Biochemist: Which surface of the target does this antibody Fv cover? The target is a YbaB/EbfC family DNA-binding protein from Actinomadura harenae.

Target: MNDQELLNDGAPPDAAETQMTLERLTRLGRKLEELHRRLDAKLLECRSADGLVAATVTGNGDIVDLTIDQRAITDPDARRRLDAVITEVIGQANAKSRRLREAAETKVIESQGR

Starting Fv: VH: EVQLQQSGPELVKPGASVKMSCKASGYIFTSRLIHWNKQSHGKSLEWIGYIGLQFGRKGYNHKFKGKATLTVDKSSSTAYMDVRTLTSEDSAVYYCGRGDGASQWYWGQGTTLTVSS VL: DVLMTQTPLSLPVSLGDQASISCRSSQTEFDYYLEYDVEWYLQKPGQSPKLLIYKTSERFSGVPDRFSGSGSGTDFTLKISRVEAEDLGVYYCFQHIGGPLTFGGGTKLEIK

Structural biologist: VH covers strands around Leu43, Val64 and Asp65, while VL meets Lys42 and nearby helices. Numbering is sequential along each chain, and residues without a VH or VL label are the target's. The structures are computed, and every effect on binding is a judgment drawn from a prediction model's rating of the interface, with nothing measured.

Biochemist: What happens with VH Y27F, S31R and G52L plus VL E29R?

Structural biologist: Predicted affinity is far lower. All four original residues only graze the target, and the variant cannot be placed reliably. Larger side chains at VH 31 and 52 might crowd Asp65 and Val64, but no swap is isolated.

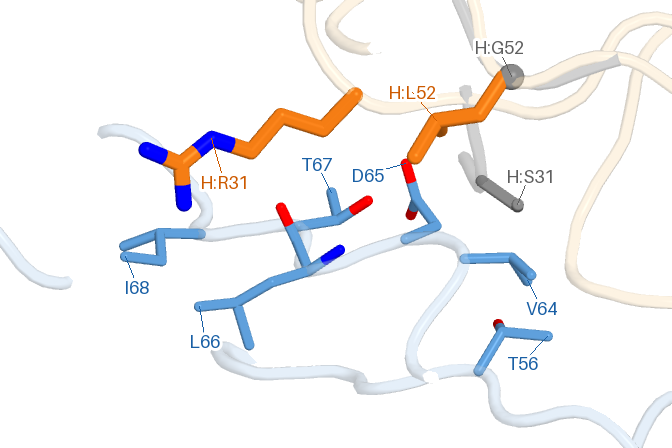
VH S31R and G52L overlaid on the earlier pose near Val64, Asp65 and Thr67, with old side chains gray, new ones orange and target residues blue. Dashes in these pictures mark polar contacts in a single prediction; a bond that most other predictions lack is treated as absent in the text.

Biochemist: And VH R32N with VL L34E?

Structural biologist: The predicted effect is positive, and both enter the parent sequence, the best design so far. VH Asn32 keeps arginine's backbone hydrogen bond to Asp65 and adds packing and another hydrogen bond there. A short amide suits that carboxylate, perhaps outweighing two losses: VL 34's contact with Leu100 and VH Thr30's bond to Thr67.

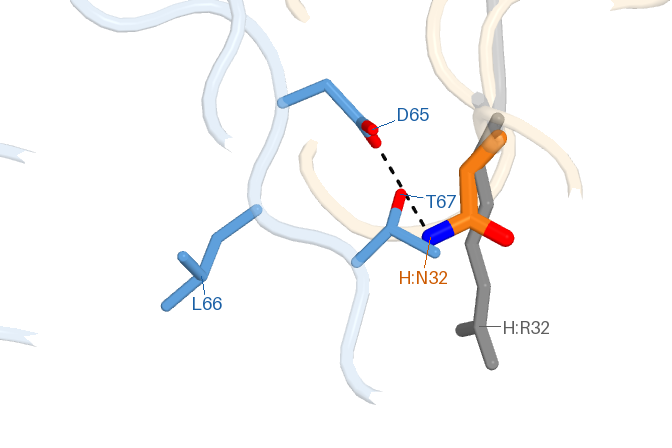
VH R32N beside Asp65, Leu66 and Thr67.

Biochemist: What about VH R57H and VL Y33V?

Structural biologist: Predicted affinity hardly moves, so the parent sequence stays. Histidine, like arginine, bonds to the Ile63 backbone and rests against Val64, while VL 33 gives up only a faint touch on Leu100. Elsewhere, VL Asp31 gains a salt bridge to Lys107 as VH loses some contact with Asp65.

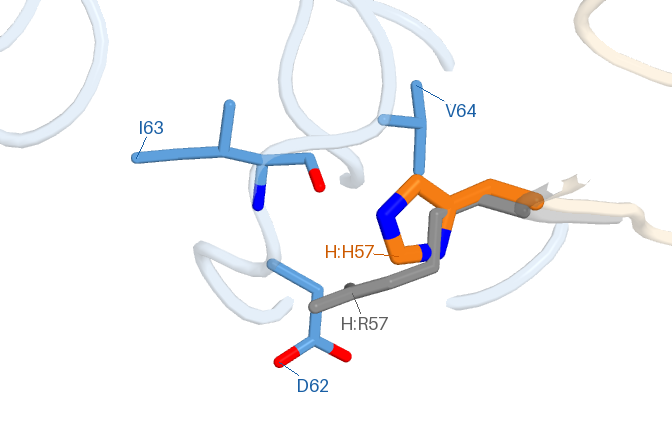
VH R57H beside Asp62, Ile63 and Val64.

Biochemist: How do VH F29V and VL G99T fare?

Structural biologist: Their predicted effect is neutral, and neither is kept. Valine loses the ring's broad contact with Arg47, Leu52 and Thr67 through Asp69. Threonine adds hydrogen bonds to Arg38 and packing against Lys42, so loss and gain may cancel.

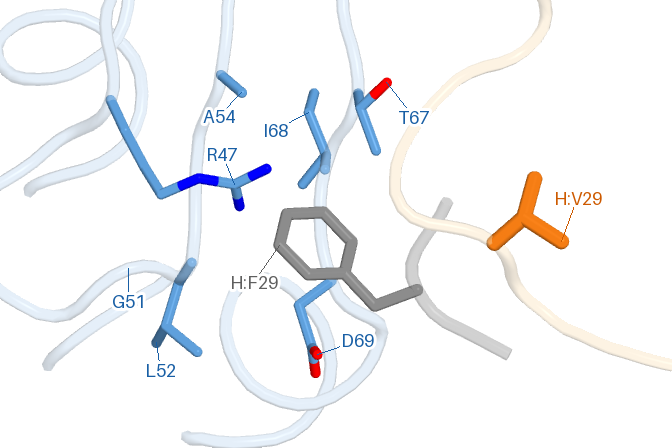
VH F29V near Arg47, Leu52, Thr67 and Asp69.

Biochemist: And VH Y27N with VH Y50S?

Structural biologist: The predicted effect is strongly negative, with no dependable pose. In the parent sequence, VH Tyr27 only skims Asp69 and Gln70, whereas VH Tyr50 covers Leu43 and Val64. Serine is too small to cover that hydrophobic pair, making it the likelier cause.

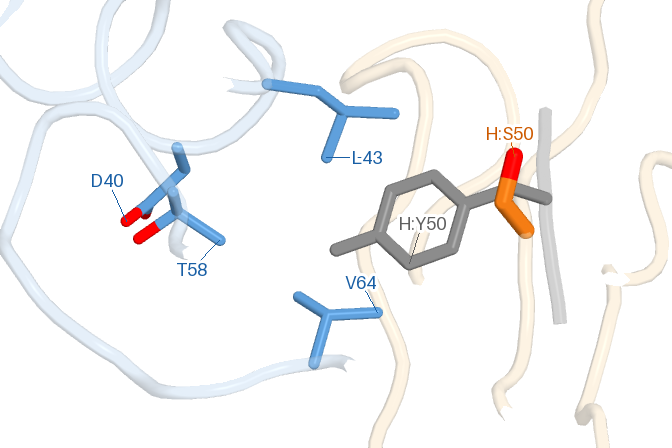
VH Y50S near Asp40, Leu43 and Val64.

Biochemist: What do VH F29K and VL Y32S do?

Structural biologist: They leave predicted affinity about level and are dropped. Lysine loses the ring's packing and sits near the similarly charged Arg71, while serine lets go of Lys107. VL Glu34 picks up Lys96. Neither aromatic ring appears essential.

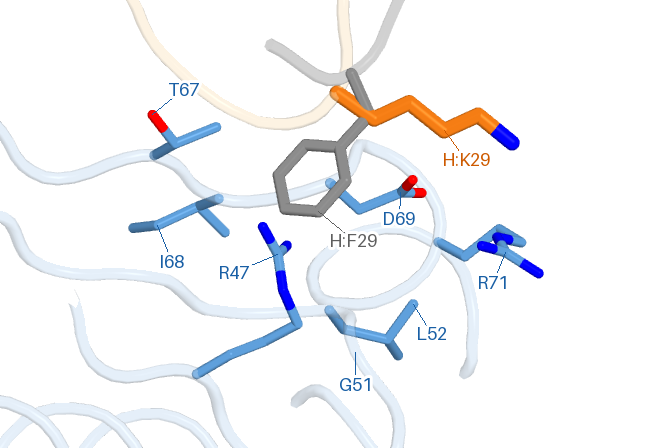
VH F29K near Leu52, Asp69 and Arg71.

Biochemist: How about VH Q54W with VL G99Y?

Structural biologist: This variant has much lower predicted affinity. Tryptophan loses glutamine's light touch on Leu66, while tyrosine settles against Arg38 and Ala41, which glycine only brushes. These contacts don't explain so large a drop.

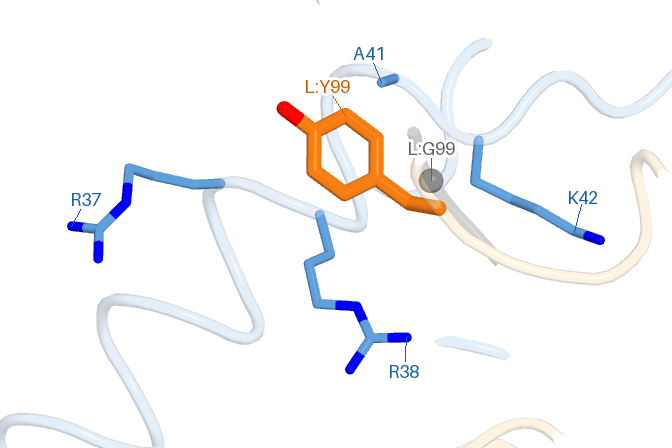
VL G99Y beside Arg38, Ala41 and Lys42.

Biochemist: And VH S31G and D100E with VL H96N and I97D?

Structural biologist: Predicted affinity is essentially unchanged, and the parent sequence stands. VH Glu100 keeps aspartate's salt bridge to Arg47 and its awkward proximity to Glu45. VL Asp97 adds a salt bridge to Lys42, possibly offset by hydrogen bonds lost from VH 31 to Asp65 and from VL 96 to Lys42.

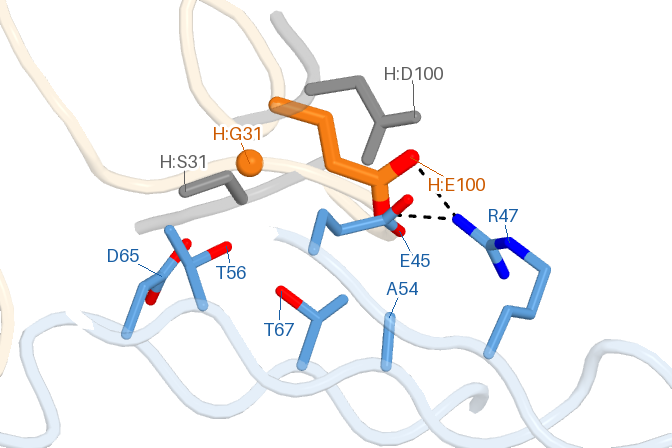
VH D100E and S31G near Glu45, Arg47 and Asp65.

Biochemist: What comes of VH N32P and L33I with VL Y32T and H96N?

Structural biologist: The predicted effect is negative. Proline has neither a backbone NH nor a side-chain amide, and loses both of asparagine's bonds to Asp65. That is the probable cause, since VH Ile33 adds Thr56, VL Thr32 still meets Lys107, and VL Asn96 still bonds to Lys42. However, VH Phe29 also loses some packing.

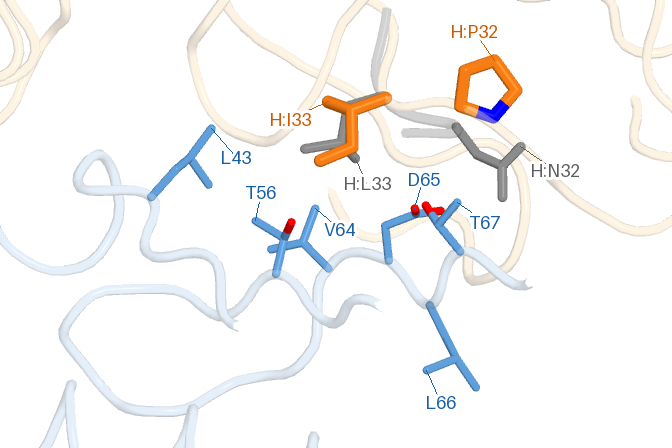
VH L33I and N32P near Thr56, Val64 and Asp65.

Biochemist: And VH I28S, L33I and G101A with VL V38A?

Structural biologist: Predicted affinity is higher, and all four join the parent sequence. VH Ile33 keeps Val64 and Asp65 and reaches Thr56, while the new methyl of VH Ala101 brings packing against Thr56 and Glu45. A snugger fit on the strands may outweigh the lost VH Asp100 bridge to Arg47 and VH Ser31 bond to Asp65. VH 28 and VL 38 have no stable target contact before or after, though indirect contributions remain possible.

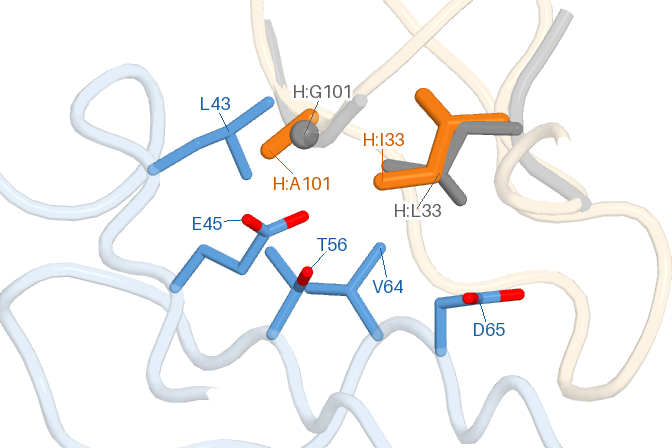
VH L33I and G101A near Glu45, Thr56 and Val64.

Biochemist: What about VL Y32D and I97S?

Structural biologist: The predicted effect is negligible, so neither carries forward. Aspartate trades tyrosine's packing on Ala103 and Lys107 for a salt bridge and backbone bond to Lys107, while VL Glu29 loses its bridge to Arg38. Serine retains the bond to Lys42, which uses the binder's backbone.

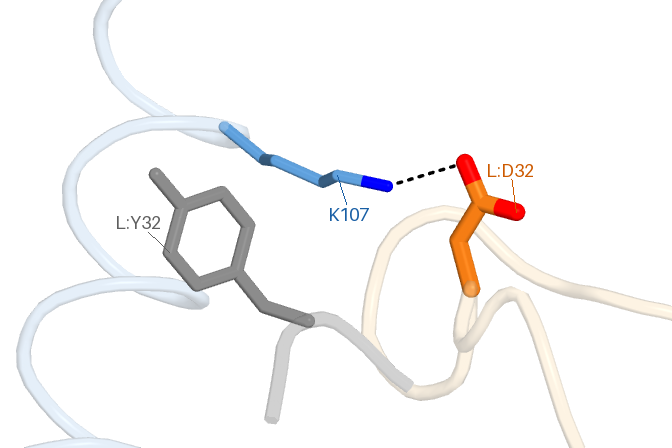
VL Y32D beside Lys107, with the old binder overlaid on the new pose.

Biochemist: How do VH N32T and Q54Y fare with VL E29W and E34Q?

Structural biologist: Predicted affinity is sharply lower. Threonine preserves the Asp65 bonds, but tyrosine loses the hydrogen bond glutamine now makes to the Leu66 backbone. The VL swaps remove the parent sequence's salt bridges to Arg38 and Lys42, and VL Asp31 loses Lys107. Poorer charge pairing with this basic surface plausibly contributes.

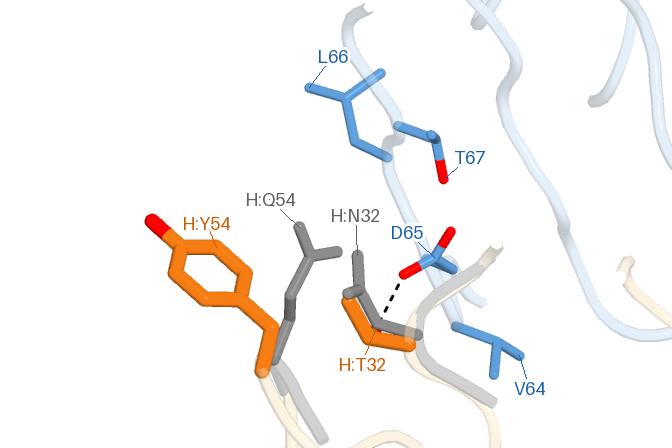
VH N32T and Q54Y near Asp65 and Leu66.

Biochemist: And VL T28S with VL Y32T?

Structural biologist: Predicted affinity is similar, and neither is adopted. Serine loses a marginal contact with Lys107, and threonine only grazes that lysine, where tyrosine lies against it and Ala103. The VL Glu29 bridge to Arg38 disappears again, suggesting it is dispensable on its own.

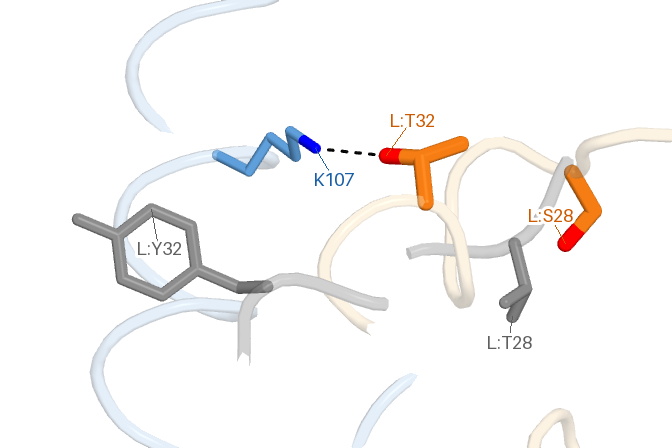
VL Y32T and T28S near Lys107, with the old binder overlaid on the new pose.

Biochemist: What happens with VH I33L and R57P?

Structural biologist: Together they have a negative predicted effect. Leucine exchanges Thr56 for Leu43, proline keeps Val64 but loses Asp62, and VH Tyr50 releases Asp40 and Ala41. Lost Thr56 packing or a loop constrained by proline could be responsible.

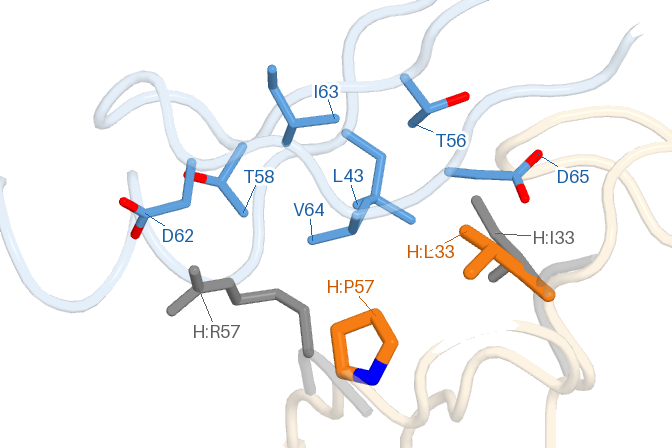
VH I33L and R57P near Leu43, Thr56, Asp62 and Val64.

Biochemist: Which design is best overall?

Structural biologist: The one carrying VH I28S, R32N, L33I and G101A with VL L34E and V38A. Its predicted affinity is far higher than the starting Fv's, and its interface is modelled confidently.

Final Fv: VH: EVQLQQSGPELVKPGASVKMSCKASGYSFTSNIIHWNKQSHGKSLEWIGYIGLQFGRKGYNHKFKGKATLTVDKSSSTAYMDVRTLTSEDSAVYYCGRGDAASQWYWGQGTTLTVSS VL: DVLMTQTPLSLPVSLGDQASISCRSSQTEFDYYEEYDAEWYLQKPGQSPKLLIYKTSERFSGVPDRFSGSGSGTDFTLKISRVEAEDLGVYYCFQHIGGPLTFGGGTKLEIK

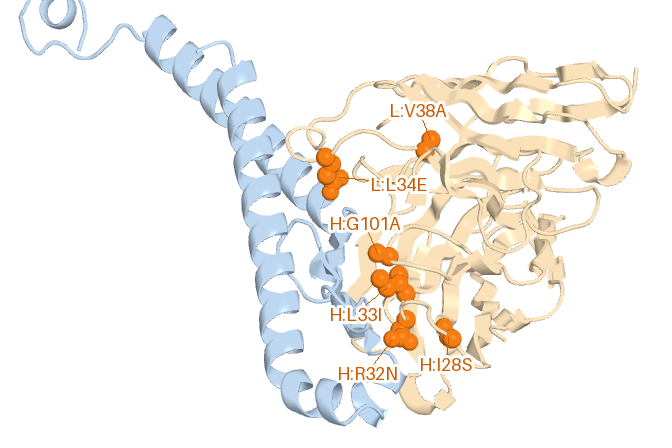
The final complex, with the target pale blue, the binder pale orange and side chains that differ from the start as orange spheres.

Biochemist: So what does this target want from a binder?

Structural biologist: The swaps come in groups, so individual preferences are inferred. Along the strands, the predictions favor a compact hydrogen-bonding residue at VH 32 for Asp65, glutamine at VH 54 for the Leu66 backbone, and close nonpolar packing: VH Ile33 and Ala101 at Thr56, and VH Tyr50 and Phe55 around Val64. On the helical side, they favor VL Phe30 against Leu35, Leu39 and Leu100, with acidic neighbors facing Arg38, Lys42 and Lys107. VH 29, VL 32 and VL 97 appear tolerant.

They argue against proline at VH 32 or 57, shrinking VH Tyr50, bulky replacements at VH 31, 52 or 54, and removing both VL Glu29 and VL Glu34.